# A minibinder against a DUF433 protein, mutant by mutant

Our target is a DUF433 domain-containing protein from Rubidibacter lacunae KORDI 51-2, or possibly one domain of it: MVTAKAKGFESRAYPDYANWRAGLTEDPSIMGGEPVFPNSRLTAYHIGSMLDRSPDAATEAEILEDYPFLSEQDLRFAQVYARSNPRA

We start from this 89-residue minibinder: MSEKDRIFERIFRKYEPYLPVSRRKRRIRSAARELWDYLYSRDRELAEEVFREALEDVLRKNKEPTPADFMKSAEFAEEKIREKRRRRQ

The two are predicted to dock like this:
């Protein structure tokens, strides 16, 4: 259970963006209701926006080093989320 | 530069010397900025005080802080806001 859940299972659990998006936590008491990755206060917007930030975009490798519980799919879909939900 | 941006810079600059000199510092700054933006919108009157306390708490607890440590400090910051709001009543 532990190894399958901790590594490859989450990265392949989501067939598309809509299913990935539904898996995020939205709770008014956590970061004001911003979508966060499960069991964290790490917002999808923060991750996604770092990948697009100009001129100092983070690389996927750097983000995975800092947040090893994330998958490559998490990064790609967070980027979609942030582009679709820009902050003013 | 907005007032929100200027206050972030003024506060964060005081703690920069205790952070790694690498691209990791840039990602720490991004995590701290996310926390600051949240606190500023959450409770403008308490945001500065709570942000400073959160940064200091992370640095006190972690000899080599990471971006994740600053994101986890949001829990500490939320508790501080709740505590301080109760005292304002």
């Amino acid at each position: 259970m532990v190894t399958a859940k901790a590594k490859g299972f989450e990265s392949r659990a989501y067939p598309d963006y809509a299913n990935w998006r539904a898996g995020l936590t939205e709770d008014p008491s956590i970061m004001g209701g911003e979508p966060v990755f499960p069991n964290s206060r790490l917002t999808a917007y923060h991750i996604g926006s770092m990948l697009d930030r100009s001129p100092d975009a983070a690389t996927e490798a750097e983000i995975l080093e800092d947040y090893p519980f994330l998958s490559e799919q998490d990064l790609r879909f967070a980027q979609v989320y942030a582009r679709s939900n820009p902050r003013a | 530069m907005s007032e929100k941006d200027r206050i972030f810079e003024r506060i964060f600059r005081k703690y920069e010397p205790y952070l790694p000199v690498s691209r990791r510092k840039r990602r720490i700054r991004s995590a701290a900025r996310e926390l600051w933006d949240y606190l500023y919108s959450r409770d403008r009157e308490l945001a500065e005080e709570v942000f400073r306390e959160a940064l200091e708490d992370v640095l006190r607890k972690n000899k080599e802080p990471t971006p994740a440590d600053f994101m986890k400090s949001a829990e500490f910051a939320e508790e501080k806001i709740r505590e301080k709001r109760r005292r304002r009543q």

Now the site. The binder's helix 2 brings R23, R24 and R27 to the target's acidic E62, E65 and D66, then runs past the target's H46 toward M31. Its helix 4 lies against the target's R41, L42, D66 and Y67.

Every structure here is a prediction, and every change in binding is computed, not measured. We compare each mutant with the working design, the best one so far.

## 1. E75→M

We begin with E75→M in helix 4, and computed binding goes down. The binder's glutamate rests against the target's R41. Methionine gives up a negative charge beside that arginine, which may matter here, but the mutant has no reliable docked structure to check.

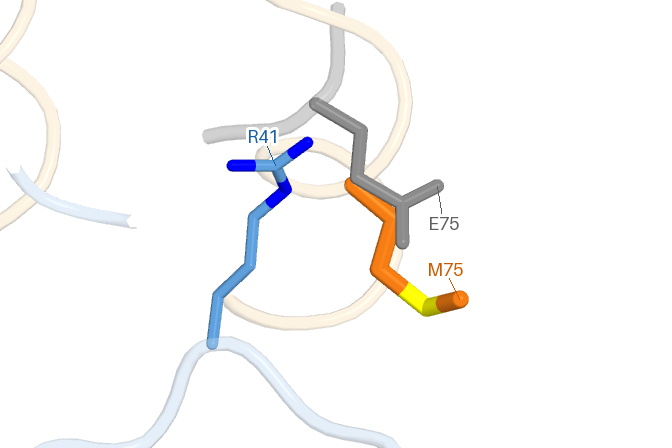
E75→M near the target's R41, with the old side chain gray, the new one orange and target residues blue. Here and below, any dashes link polar atoms that lie close in one sampled model; the text follows the consensus of the predictions, so the two can differ.

## 2. R23→G and E75→M

Together, R23→G and E75→M are predicted to be severely damaging. The binder's R23, in helix 2, forms a salt bridge with the target's E62 and a hydrogen bond to its A57 backbone. Glycine can replace neither and tends to loosen helices. The mutant's placement is uncertain, but a steeper fall than with E75→M alone suggests the arginine matters.

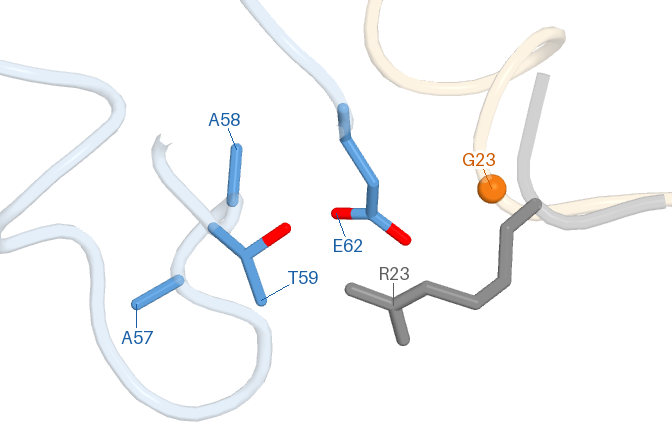
R23→G beside the target's A57, A58, T59 and E62.

## 3. R24→F and E78→Q

With R24→F and E78→Q, computed binding goes down sharply. Phenylalanine cannot make the salt bridge from helix 2 to the target's E65. Glutamine neutralizes a helix 4 residue that only grazes the target's S29 and R41. No convincing complex emerges, and we cannot separate the two effects.

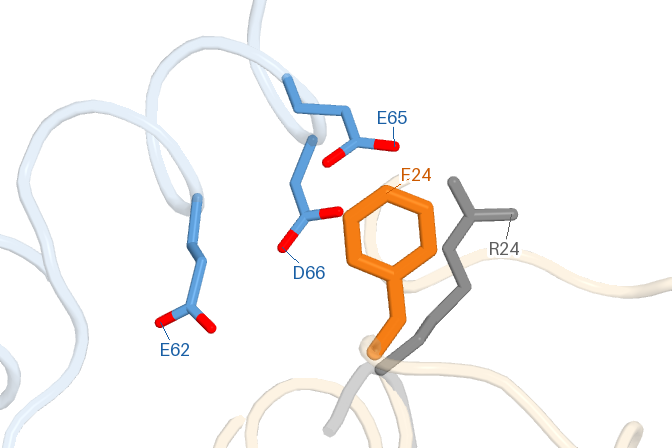
R24→F, overlaid on the earlier design's pose, near the target's E62, E65 and D66.

## 4. N62→H and E75→M

Next come N62→H and E75→M, a pair predicted to be very damaging. The binder's N62 sits in a loop with no lasting target contact, while E75→M again alters the residue facing the target's R41. The docking is unreliable, and the contacts do not explain why this fares worse than E75→M alone.

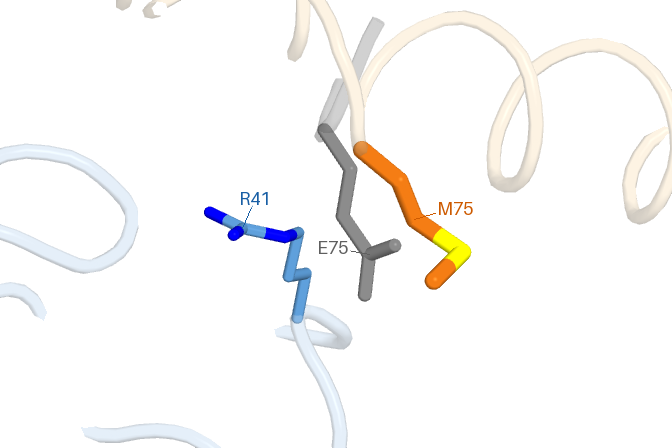
E75→M beside the target's R41.

## 5. P67→H and M71→D

P67→H and M71→D, both in helix 4, send computed binding far down. The binder's proline sits against the target's D66, and its methionine against L42 and Y67. Histidine adds bulk, and aspartate brings charge to a hydrophobic patch. Either could explain why the mutant finds no dependable position.

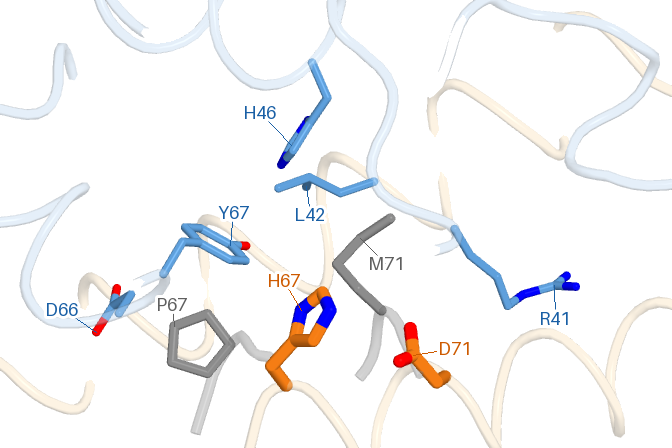
P67→H and M71→D among the target's R41, L42, H46, D66 and Y67.

## 6. E34→K

The charge reversal E34→K is predicted to be highly damaging. This helix 2 glutamate hydrogen-bonds to the target's T43, lies against H46 and forms a salt bridge with R87. Lysine cannot accept hydrogen bonds and would repel the arginine. We have no trustworthy mutant structure, but the position seems to need an acid.

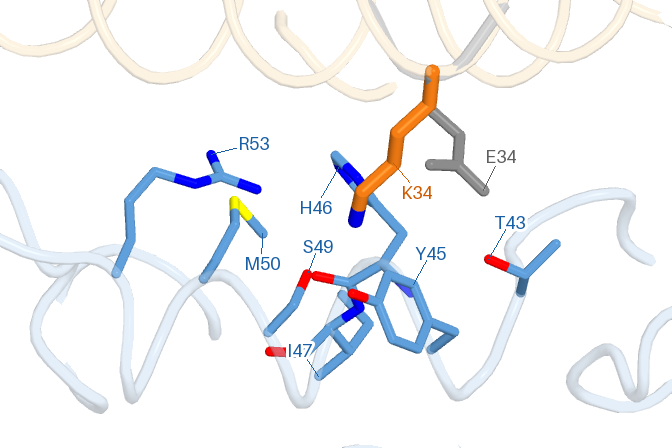
E34→K, overlaid on the earlier design's pose, near the target's T43, H46, M50 and R53.

## 7. P67→F

For P67→F alone, computed binding goes down steeply. A large aromatic ring replaces the binder's compact proline against the target's D66, and the docking becomes uncertain. Recalling the histidine mutant, we can infer that there is little room here.

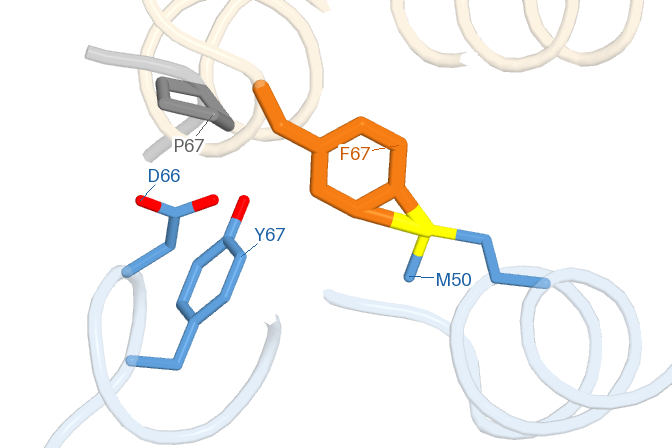
P67→F near the target's M50, D66 and Y67.

## 8. R23→K and E78→W

Combining R23→K with E78→W is predicted to do heavy damage. Lysine keeps the charge but lacks the arginine's branched tip, which serves the target's E62 and A57 backbone. Tryptophan puts bulk where the binder just brushes the target's R41. Without a credible complex, either remains a suspect.

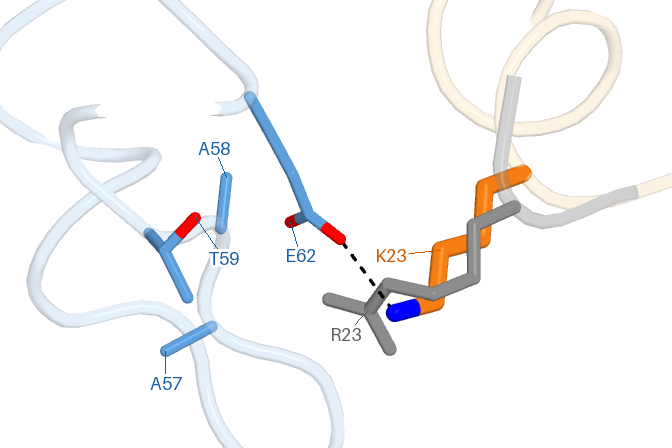
R23→K beside the target's A57, A58, T59 and E62.

## 9. L35→N

With L35→N in helix 2, computed binding goes up. The leucine has no persistent target contact, and the asparagine merely skims the target's M31. Elsewhere, the binder's M71 now reaches the target's R41, so the benefit may come from a small shift in seating. N35 joins the working design.

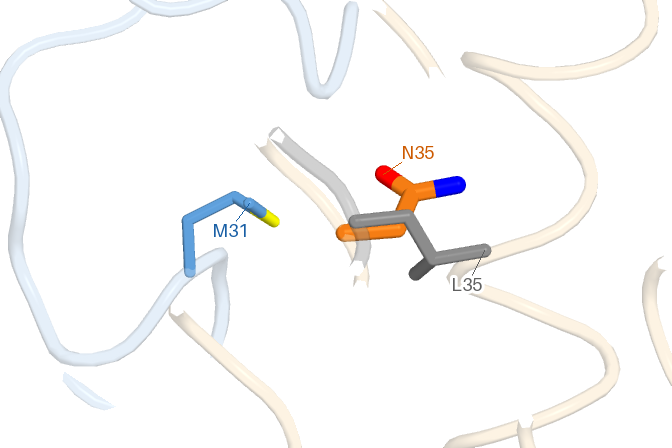
L35→N near the target's M31.

## 10. F51→Y

F51→Y, in helix 3, is predicted to be strongly damaging. Neither ring stays in contact with the target. Yet the binder's M71 and A74 leave the target's R41, and the backbone of binder S30 loses its hydrogen bond to the target's H46. Perhaps the added hydroxyl disturbs the binder's own packing.

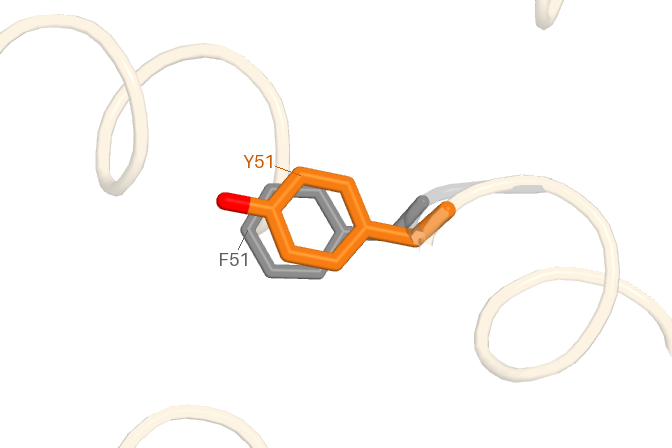
F51→Y, with no target residue close enough to draw.

## 11. E75→M

We return to E75→M, now with N35 in place, and computed binding goes down a long way. The binder's glutamate is only lightly touching the target's R41, and the mutant cannot be placed with confidence. So faint a contact does not account for so large a loss.

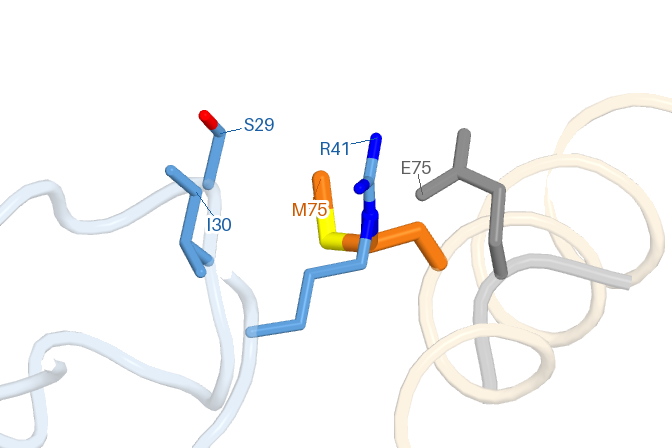
E75→M near the target's S29, I30 and R41.

## 12. A31→Y and E75→M

A31→Y together with E75→M is predicted to be advantageous. In helix 2, the alanine hardly reaches the target's H46 and Y67. Tyrosine spans the gap, resting on the target's L42 and H46 and hydrogen-bonding to its R41 backbone. The binder's M75 now lies along that arginine.

Nearby, binder E34 settles against the target's M31 and T43, and binder P67 against Y67. Binder S30 lets go of the target's H46 and M50, and binder M71 of Y67. The previous mutant differs only in lacking the tyrosine, so Y31 makes the difference, perhaps by steadying an arrangement that accommodates methionine. We carry both mutations forward.

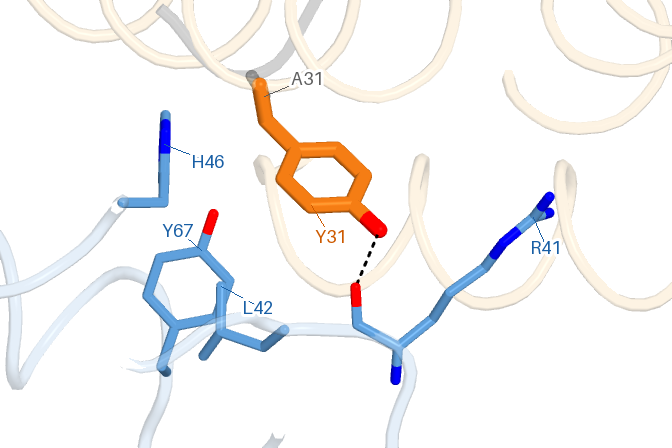
A31→Y among the target's R41, L42, H46 and Y67.

## 13. Y31→A and S41→R

Under Y31→A and S41→R, both in helix 2, computed binding goes down. Alanine gives up the hydrogen bond to the target's R41 backbone and the packing on L42 and H46. The new arginine only grazes the target's M31, where serine had no stable contact. The binder's E34 and P67 lose their recent gains, though its R26 regains a salt bridge with the target's D56. This fits a useful role for tyrosine, although S41→R may contribute.

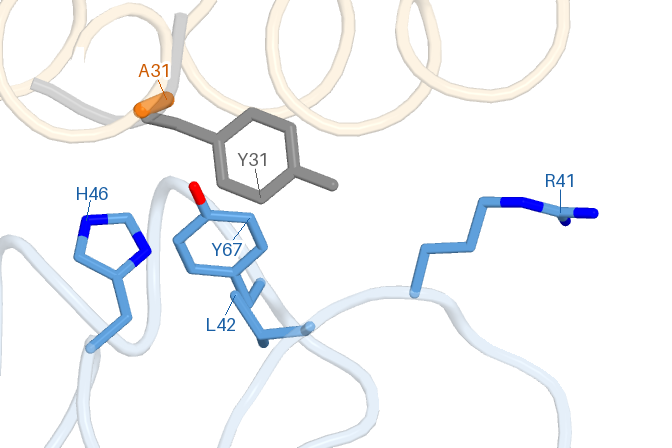
Y31→A among the target's R41, L42, H46 and Y67.

## 14. R42→D and P67→A

R42→D and P67→A make computed binding go up. At the binder's position 42, in helix 2, a faint contact with the target's S29 disappears. Alanine keeps the proline's contacts with the target's D66 and Y67, consistent with a tight space. Binder Y38 gains packing on the target's E34 and a hydrogen bond to R87, while binder Y31 adds packing on the target's R41. We cannot divide the credit, and both mutations enter the working design.

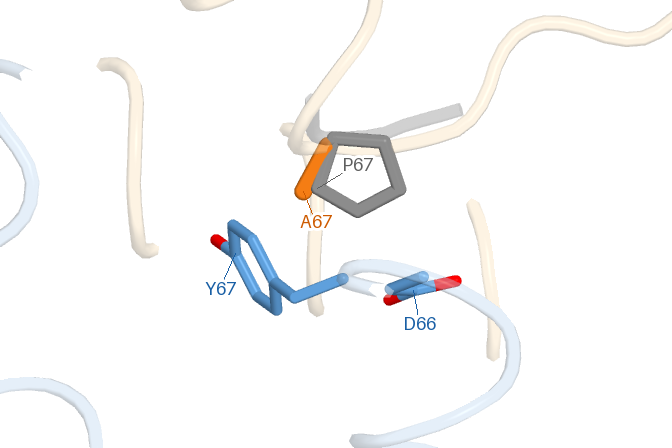
P67→A beside the target's D66 and Y67.

## 15. P20→R and A67→P

The pair P20→R and A67→P is predicted to be damaging. The binder's position 20, in a loop, has no regular target contact either way, and proline at 67 meets the target's D66 and Y67 just as alanine does. Binder A68 gains a backbone hydrogen bond with the target's D66, but binder T66 loses its packing there, and binder R23 its bond to the target's A57. Either mutation might cause this shift.

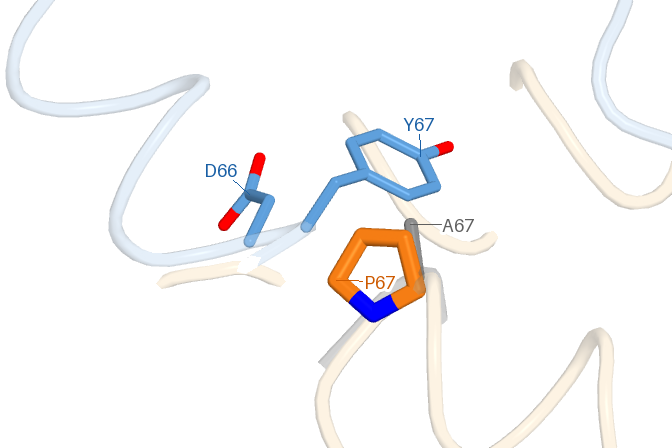
A67→P beside the target's D66 and Y67.

## 16. Y31→M and E78→L

Y31→M with E78→L is predicted to be tolerated, leaving computed binding about level. Methionine lies against the target's L42 and Y67 but cannot keep the tyrosine's hydrogen bond. Leucine forfeits the salt bridge that binder E78 makes with the target's R41, and binder A67 leaves the target's D66. Possibly in compensation, binder N35 hydrogen-bonds to the target's R41 and packs against its M31. The working design stays as it is.

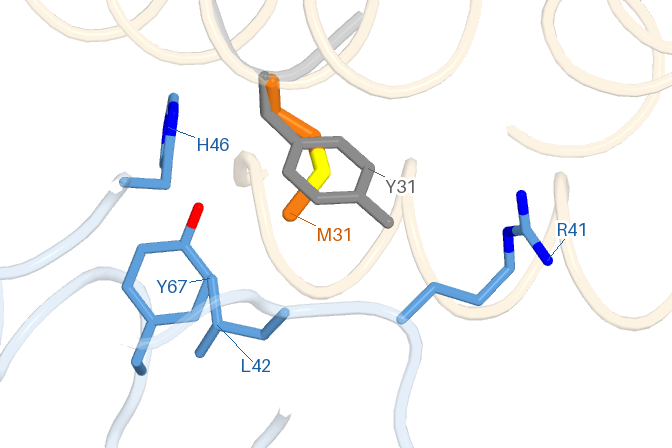
Y31→M among the target's R41, L42, H46 and Y67.

## 17. K25→L

Computed binding goes down with K25→L in helix 2. Neither side chain holds a target contact, so the effect is presumably indirect. The binder's R23 and Y38 lose their hydrogen bonds to the target's A57 and R87. New bonds from binder N35 and A68 to the target's backbone apparently do not make up for them.

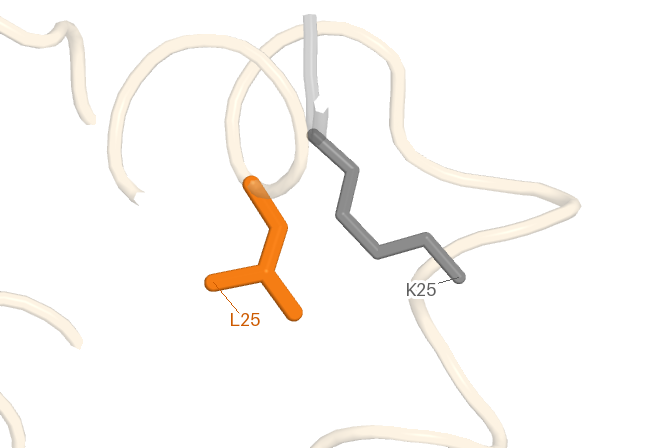
K25→L, with no target residue near enough to draw.

## What this target wants

The best design is mutant 14, carrying A31→Y, L35→N, R42→D, P67→A and E75→M. Its computed binding is far above the start's, and its interface is predicted with confidence.

Here is its sequence: MSEKDRIFERIFRKYEPYLPVSRRKRRIRSYARENWDYLYSDDRELAEEVFREALEDVLRKNKEPTAADFMKSAMFAEEKIREKRRRRQ

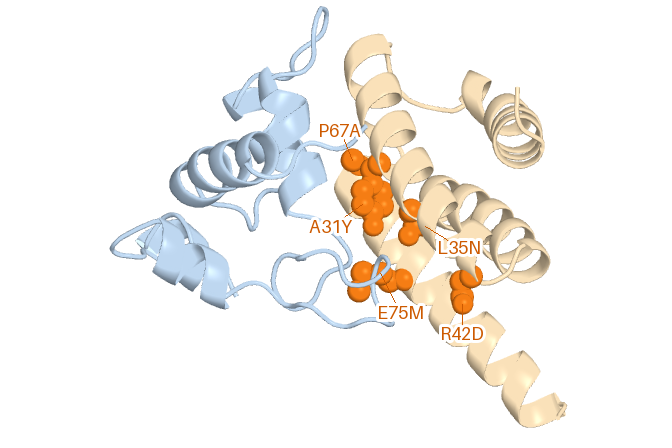
The final complex, with the target pale blue, the binder pale orange and side chains that differ from the start as orange spheres.

Along the binder's helix 2, the predictions favor arginines at 23, 24 and 27 facing the target's E62, E65 and D66, although R23 and R24 are only changed in double mutants and R27 is untested. They favor glutamate at 34 for the target's T43, H46 and R87, with binder Y38 also reaching R87. Position 31 seems to want a large side chain against the target's L42: tyrosine adds a backbone hydrogen bond, and methionine is tolerated alongside E78→L. Asparagine is preferred to leucine at 35.

On helix 4, the predictions favor a small residue at 67, against the target's D66 and Y67, and a hydrophobic one at 71, against L42 and F69. Methionine at 75 lies along the target's R41, but appears acceptable only with a large residue at 31.

They argue against a positive charge at 34, bulky rings at 67 and, less certainly, an acid at 71. They also caution against treating positions away from the interface as free, since F51→Y and K25→L each lower computed binding without a steady target contact of their own.